Reading an antibody interface with Ubiquitin-like protein 3

The target is Ubiquitin-like protein 3: MTTQRDLDMVHLRLILVSGKTQDFTFSPNDSATDIAKHVFDNWPAGWEEEQVSSPSILRLIFQGRFLHGNVTLGALKLPPGRTTVMHLVARETLPEPNSHDEQTLTPPEPRW

The starting binder is an antibody Fv: VH: QVQLVQSGAEVKKPGASVKVSCKASGYTFSEDIIHWVRQAPGQGLEWMGWIFPNAGIKNYAQKVQGRVTMTADTSTSTAYMDLRSLRSDDTAVYYCARELYEGVMAVWGQGTTVTVSS VL: DIVMTQTPLSLSVTPGQPASISCKSSQSLDDGLGQIDLYWYLQKPGQPPQLLIYEVSNRFSGVPDRFSGSGSGTDFTLKISRVEAEDVGIYYCMQSTHTPFTFGQGTKVEIK

This is the structural model for those sequences.
């Protein structure tokens, strides 16, 4: 049977640094930021030791790089009907990476 | 002041190993990715891989996969790159670089010259 | 691996005159990830590389406004509106859209 999920939904397996995993289902329209917020708001049982203080700390690693917050799952051209594995990590660094929220594309006046 | 200070120059024979250190100061070491990039004499830059110190997650360039190990010691704020089974074409300056923003290698160490010769 | 091809490989410029460096990727850098992870670095003689431009067109902190980046798809350009003596060195483009991250072969800029 082919369901709407097989054609339109994305199945992710998120792996923590600890090795714990959880499967989630998302829309292709969900961004990395949306995924982080969803996981934060629906924190899995058994992940209590890994709890973070804010969804903005959560980052996804896929195919050897961190995903930008605004990248959607649909943009990744994932194989249909397969579970895609990503790392979910805590990265307490600067605000979301040059997300287009800041809109300034010029850093402060430089000191060479 | 954010700084990356690397270990000194090394001279090695083919078949040996080298371990280059990169000591960070002025930021929270465990939270930023460290990249390793090398440059053979008179040549361009070649990315070798990165490590996320907090998680110990790593990604190596295929060309050096199997010969390289990247590690981090968060207690000393030091990243290491260990390259084994050295060949003459591994002669290069090895740089560490801190990723400040997503994908942005903004702070670089001074470089460590590794010379592999018989 | 994505090959990054720079032209010209060497450029000799009269002080105060403009310079332009092209960087062409073997694959589109904007296909499916929502961000264009294309960067420009300057390596001055005897120094490590320093970041000039991130994400195609954003000047990094400390970089003078005579530097500008543009492009999309496979074609990218760094422009220096008025070359100065401190701009001498080798310029590299770099992509981090796909692993391994790859640099162009470099463009040496000299003053006449």
């Amino acid at each position: 049977m082919t369901t709407q999920r097989d054609l339109d939904m994305v199945h992710l397996r998120l792996i923590l640094v600890s090795g714990k995993t959880q499967d989630f289902t998302f829309s292709p329209n969900d961004s990395a930021t949306d995924i982080a917020k969803h996981v934060f708001d629906n924190w899995p049982a058994g992940w209590e030791e890994e709890q973070v203080s804010s969804p903005s700390i959560l980052r996804l690693i896929f195919q050897g790089r961190f995903l930008h917050g605004n990248v959607t799952l649909g943009a990744l051209k994932l194989p249909p009907g397969r579970t895609t594995v990503m790392h979910l990590v805590a990265r307490e660094t600067l605000p979301e990476p040059n997300s287009h929220d800041e809109q300034t594309l010029t850093p402060p006046e430089p000191r060479w | 002041q954010v700084q990356l200070v690397q270990s000194g120059a090394e001279v090695k024979k083919p078949g040996a190993s080298v371990k280059v250190s990169c000591k960070a100061s002025g930021y929270t070491f465990s939270e930023d990715i460290i990249h390793w990039v090398r440059q053979a004499p008179g040549q361009g830059l070649e990315w070798m891989g990165w490590i996320f110190p907090n998680a110990g997650i790593k990604n190596y360039a295929q060309k050096v996969q199997g010969r390289v190990t990247m590690t981090a010691d968060t207690s000393t704020s030091t990243a290491y790159m260990d390259l084994r089974s050295l060949r003459s074409d591994d002669t290069a300056v090895y740089y560490c670089a801190r990723e400040l923003y997503e994908g942005v290698m903004a702070v670089w160490g001074q470089g460590t010259t590794v010379t592999v010769s018989s | 691996d994505i090959v990054m091809t720079q032209t010209p490989l060497s450029l000799s410029v009269t002080p105060g005159q403009p310079a332009s460096i092209s960087c062409k990727s073997s694959q589109s850098l904007d296909d499916g990830l929502g961000q264009i992870d294309l960067y420009w670095y300057l390596q001055k003689p005897g120094q490590p590389p320093q970041l000039l431009i991130y994400e195609v067109s954003n000047r990094f902190s400390g970089v003078p406004d005579r530097f500008s980046g543009s492009g999309s798809g496979t074609d990218f350009t760094l422009k220096i509106s008025r070359v100065e003596a401190e701009d001498v060195g080798i310029y590299y483009c770099m992509q981090s859209t796909h692993t391994p991250f790859t640099f162009g072969q470099g463009t040496k800029v000299e003053i006449k």

Binder residues carry the label VH or VL and are numbered sequentially along each chain; unlabelled residues belong to the target. Structures and outcomes alike are computed, not measured, with each binding change reflecting how a structure prediction model rates the interface.

The site combines nonpolar side chains, including Ile61, Phe66 and Val89, with the positive charges of Arg59, Arg65 and Arg91. At the start, VH Trp50 and VH Phe52 cover the nonpolar group, while VH Glu102, VL Asp37 and VH Glu99 pair with the respective arginines. Each mutant is compared with its parent, the best design so far.

What happens when CDR-H3 takes the mutation VH Leu100 to Val?

Result: Predicted binding is greatly improved, and this mutant becomes the parent. Either side chain only grazes Leu94, so the local contacts do not explain the gain. Elsewhere, VL Gln35 gains a hydrogen bond to His68 and VL Tyr54 settles against Glu96, although VL Glu55 also nears that like charge. Valine may act indirectly, through the shape of the loop.

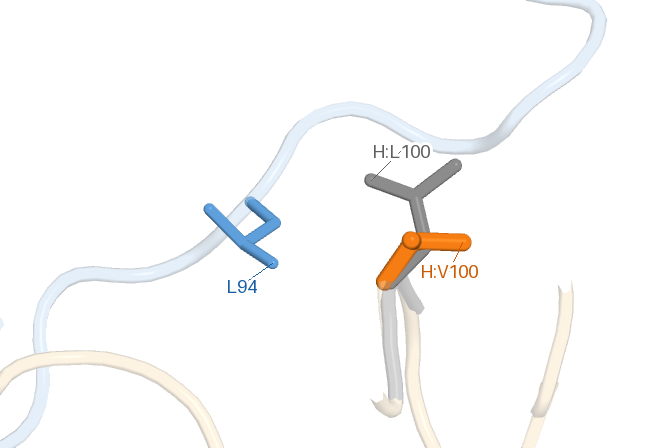
VH Leu100 to Val near Leu94, with the old binder laid onto the new pose, the old side chain gray, the new one orange and the target blue. Throughout, dashed lines are the polar contacts of just the one model drawn; a bond that most other predictions lack is treated as absent in the text.

What about VH Asp32 to Trp in CDR-H1, with VL Asn58 to Gln and VL Ser61 to Gln in CDR-L2?

Result: The combination is predicted to diminish binding, so the parent stays. The tryptophan lies against Leu94 and Leu105, and the backbone of VL Gln61 hydrogen-bonds to Asn98, while VL position 58 loses its faint touch on Asn98. These mostly added contacts leave the decline unexplained.

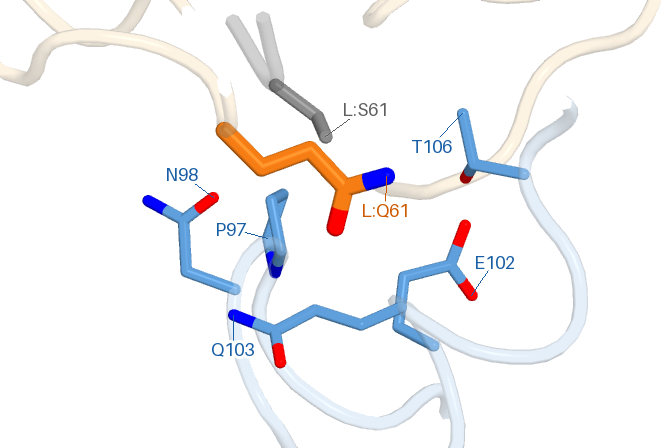
VL Ser61 to Gln, near Pro97, Asn98 and Glu102.

Suppose we combine VH Glu31 to Ser and VH Ile33 to Val in CDR-H1 with VL Ser96 to Glu in CDR-L3?

Result: This mutant is more likely to bind, by the model, and all three mutations carry forward. Serine removes a negative charge close to Glu92, plausibly relieving repulsion. VH Val33 keeps the contact with Phe66 but gives up Arg91, and VL position 96 only brushes Arg65 before and after. No single mutation can be given the credit.

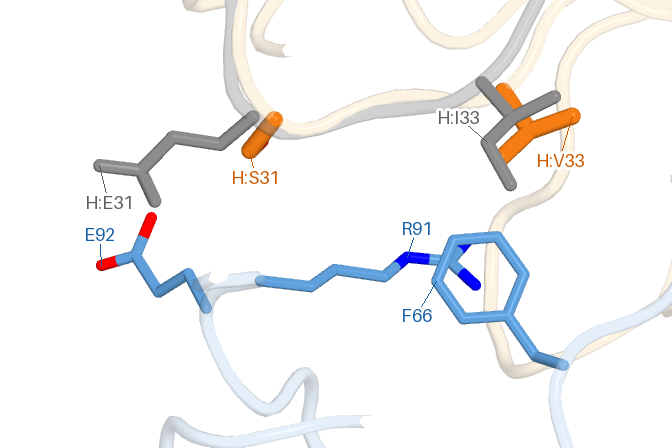
VH Glu31 to Ser and VH Ile33 to Val, with Phe66, Arg91 and Glu92.

How does the binder respond to VH Val100 to Ile, VL Leu33 to Met in CDR-L1, and VL Tyr54 to Lys in the framework?

Result: Predicted binding is reduced, and the parent is kept. Methionine extends the contact at Val71 to Asn70, Thr72 and Ala75. Lysine forms a salt bridge with Glu96 but sacrifices the tyrosine's packing against Glu96 and Pro97, and isoleucine loses valine's contact with Leu105. The pose shifts, and the lost packing may outweigh the additions.

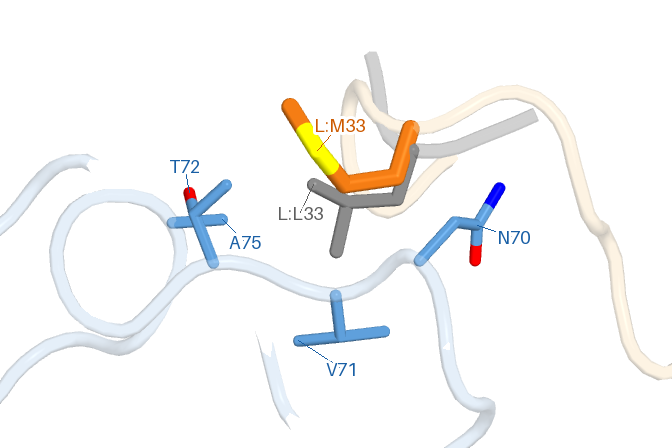
VL Leu33 to Met, beside Asn70, Val71, Thr72 and Ala75.

What does VH Tyr101 to Gly do in CDR-H3?

Result: Predicted binding is essentially unchanged, and the parent keeps its tyrosine. The ring rests along Pro95, Glu96 and Pro97, a stretch glycine hardly reaches. New contacts elsewhere, including VH Val104 against Pro97, may compensate.

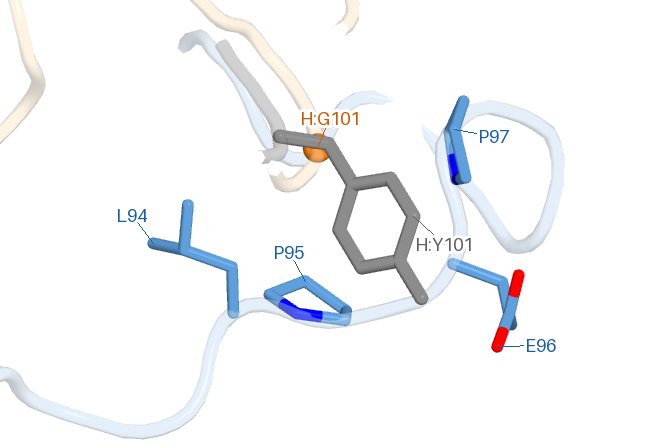
VH Tyr101 to Gly, alongside Leu94, Pro95, Glu96 and Pro97.

What follows from VH Glu102 to Asp in CDR-H3, with VL Gln35 to Val and VL Asp37 to Glu in CDR-L1?

Result: By the model, this mutant is less likely to bind, and it is set aside. In a shifted pose, VH Asp102 pairs with Arg91 as well as Arg59. However, both VL positions lose their hydrogen bonds to His68, and VL Glu37 lacks the aspartate's salt bridge to Arg65. Preserving charge seems insufficient when polar groups need a particular reach.

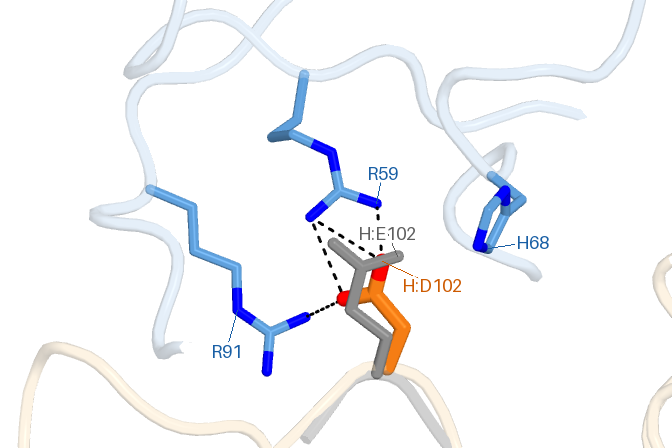
VH Glu102 to Asp, with Arg59, His68 and Arg91.

What would you expect of VH Phe52 to Gly in CDR-H2, together with VL Thr99 to Val in CDR-L3?

Result: The pair is predicted to diminish binding sharply and is dropped. Glycine gives up the ring's packing against Phe66, Val89 and Arg91. Valine still meets Gly64 but has no hydroxyl to bond with the Gln63 backbone. The pose moves, and either loss could contribute.

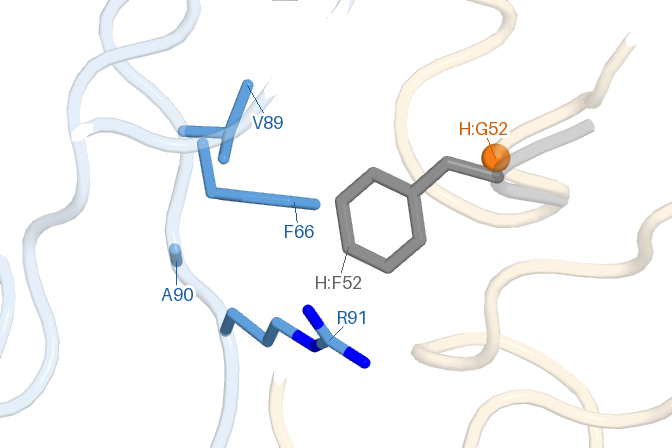
VH Phe52 to Gly, facing Phe66, Val89 and Arg91.

And VH Phe52 to Val, on its own?

Result: Predicted binding is greatly reduced, so the parent stands. Valine reaches Phe66 but no longer covers Val89 or Arg91, and the pose shifts. This isolated change suggests that being nonpolar is not enough here, and that the site favors the breadth of a ring.

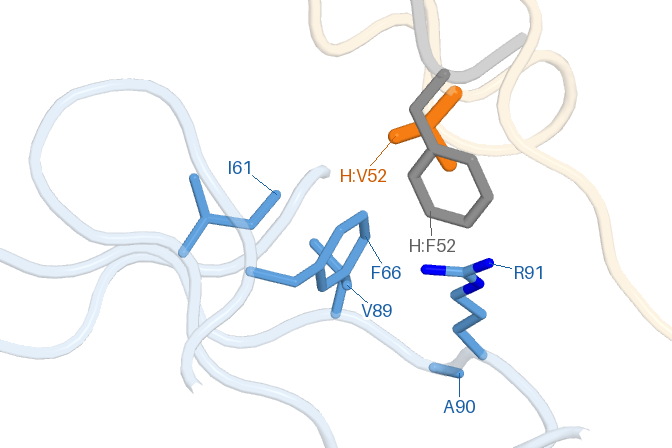
VH Phe52 to Val, with Ile61, Phe66, Val89 and Arg91.

How do VH Gly26 to Asp in CDR-H1, VH Phe52 to Asp, and VH Glu99 to Trp in CDR-H3 fare together?

Result: The mutant is far less likely to bind, by the model, and is discarded. It cannot be placed reliably on the target, so its contacts are unknown. Removing both the ring and the acid that meet Arg91 in the parent is a plausible cause.

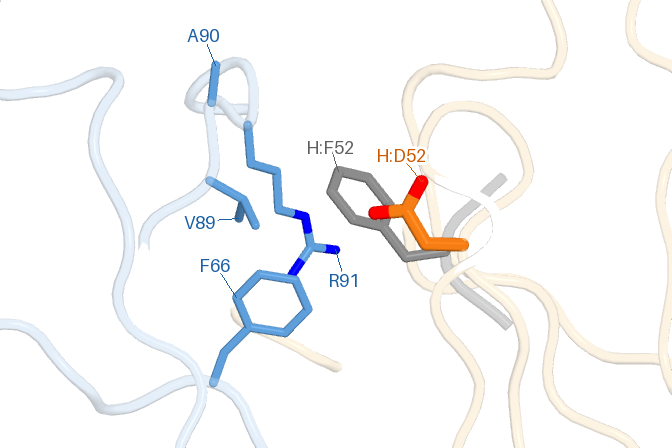
VH Phe52 to Asp, laid onto the parent's pose near Phe66, Val89 and Arg91.

What of VH Phe52 to Leu and VH Tyr101 to Ala, joined by VL Phe101 to Leu in CDR-L3?

Result: Predicted binding falls steeply, and the parent remains. No dependable pose emerges. Three aromatic rings are gone, including that of VL Phe101, which lies against Arg65 in the parent. The earlier single mutants cast more suspicion on VH position 52 than on VH position 101, though the VL change may also matter.

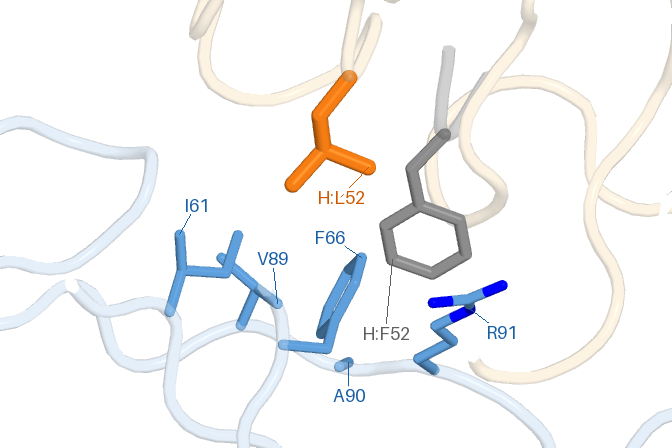
VH Phe52 to Leu, near Ile61, Phe66, Val89 and Arg91.

Where do VH Arg98 to Leu in CDR-H3 and VL Leu33 to Gly take us?

Result: Together they are predicted to boost binding, giving a new parent. Neither residue at VH position 98 holds a steady contact with the target, and glycine gives up leucine's packing against Val71. As the pose shifts, VL Asp31 meets Val71 instead and VL Lys44 reaches Trp112. The benefit may come from this repositioning, and either mutation could drive it.

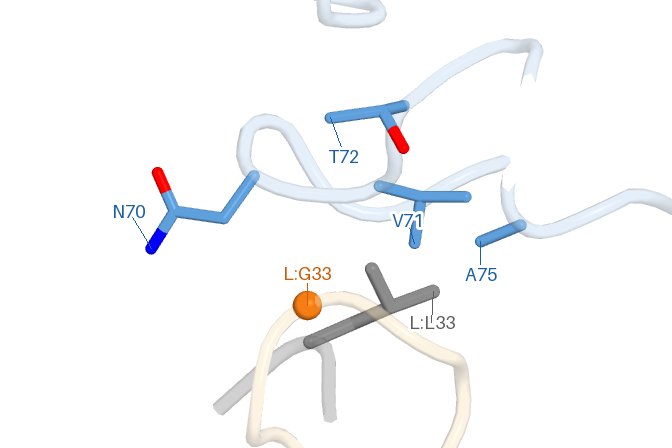
VL Leu33 to Gly, beside Asn70 and Val71.

What happens with VH Val33 to Gln, VH Asn59 to His in CDR-H2, and VL Thr97 to Trp in CDR-L3?

Result: Predicted binding is reduced, and none is kept. Each position retains its contact, while glutamine adds Arg91 and tryptophan adds packing against Arg65. Yet VH Trp50 loses Ile61, VH Ala55 loses Val89, and VH Ile57 trades His87 for Val89. The larger side chains may disturb how CDR-H2 sits.

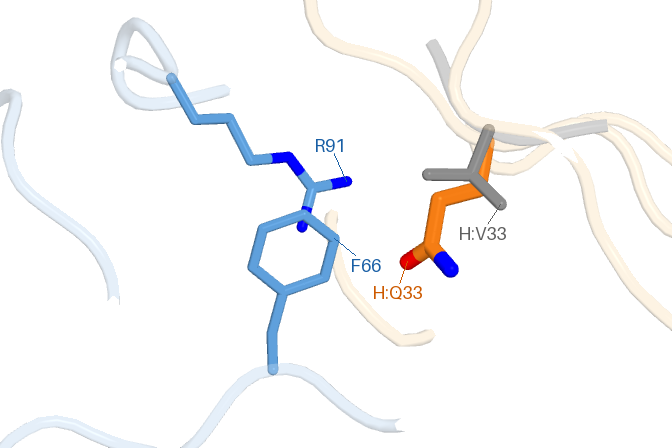
VH Val33 to Gln, with Phe66 and Arg91.

How about the single mutation VL Phe101 to Glu?

Result: It is predicted to diminish binding, so phenylalanine stays. An acid near Arg65 might seem attractive, but the glutamate finds no lasting partner on the target. Losing the ring's packing against that arginine probably accounts for the cost.

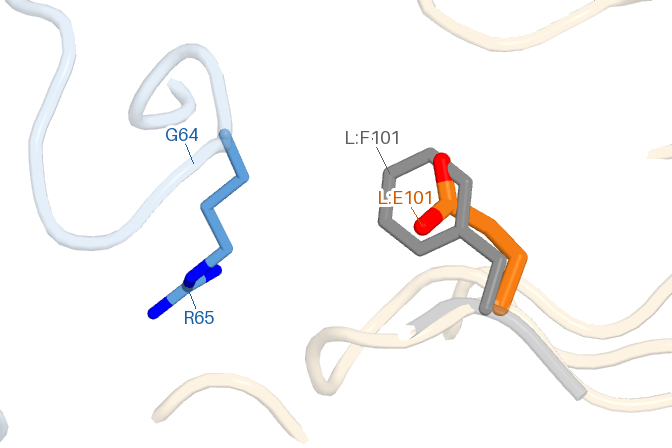
VL Phe101 to Glu, near Gly64 and Arg65.

What comes of VH Ile57 to Asn in CDR-H2, paired with VH Tyr101 to Thr?

Result: The model rates this mutant less likely to bind, and the parent holds. Asparagine keeps Ile61 but loses His87. In the shifted pose, threonine retains Pro97 and hydrogen-bonds to the Pro95 backbone. Since an earlier parent tolerates glycine at VH position 101, the lost isoleucine is the likelier cause, though it is not tested alone.

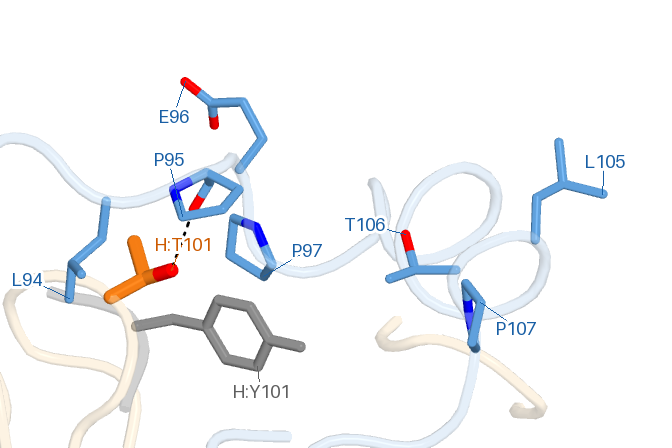
VH Tyr101 to Thr, alongside Pro95, Glu96 and Pro97.

What is the effect of VL Gly33 to Gln?

Result: Predicted binding is reduced, and glycine stays. Glutamine lies against Asn70 and Val71, which glycine only skims, but VL Asp31 loses its contact with Val71. Glycine may permit a loop arrangement that longer side chains hinder.

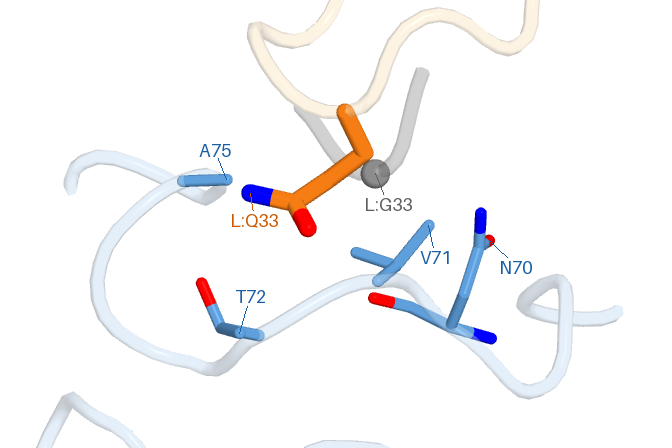
VL Gly33 to Gln, beside Asn70 and Val71.

The best design overall carries VH Glu31 to Ser, VH Ile33 to Val, VH Arg98 to Leu, VH Leu100 to Val, VL Leu33 to Gly and VL Ser96 to Glu. Its interface is modelled with confidence, and its predicted binding is greatly improved over the start.

Its sequence is: VH: QVQLVQSGAEVKKPGASVKVSCKASGYTFSSDVIHWVRQAPGQGLEWMGWIFPNAGIKNYAQKVQGRVTMTADTSTSTAYMDLRSLRSDDTAVYYCALEVYEGVMAVWGQGTTVTVSS VL: DIVMTQTPLSLSVTPGQPASISCKSSQSLDDGGGQIDLYWYLQKPGQPPQLLIYEVSNRFSGVPDRFSGSGSGTDFTLKISRVEAEDVGIYYCMQETHTPFTFGQGTKVEIK

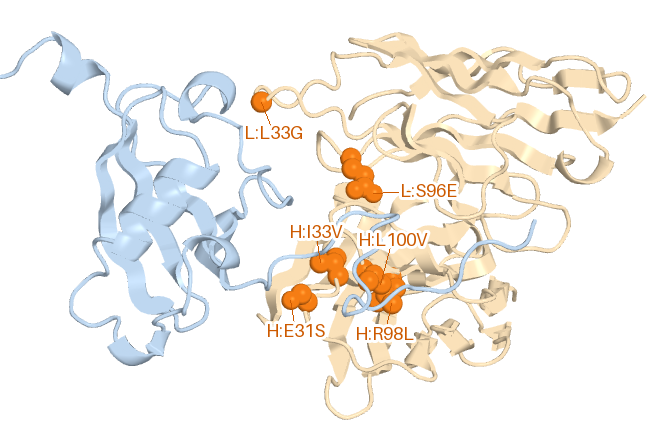
The whole final complex, with the target pale blue, the binder pale orange and side chains that differ from the start as orange spheres.

So what does this target want? The predictions most clearly favor aromatic packing, with VH Phe52 against Phe66, Val89 and Arg91, and VL Phe101 against Arg65. VH Trp50 and VH Ile57 extend the nonpolar cover over Ile61. Around them, the favored design pairs VH Glu99 with Arg91 and VH Glu102 with Arg59, and hydrogen-bonds VL Asp37 to His68.

Elsewhere the predictions favor small residues: valine at VH 100, glycine at VL 33 and, less certainly, serine at VH 31 and valine at VH 33. They argue against shrinking VH Phe52, exchanging the VL Phe101 ring for an acid, or adding bulk merely to touch more of the target.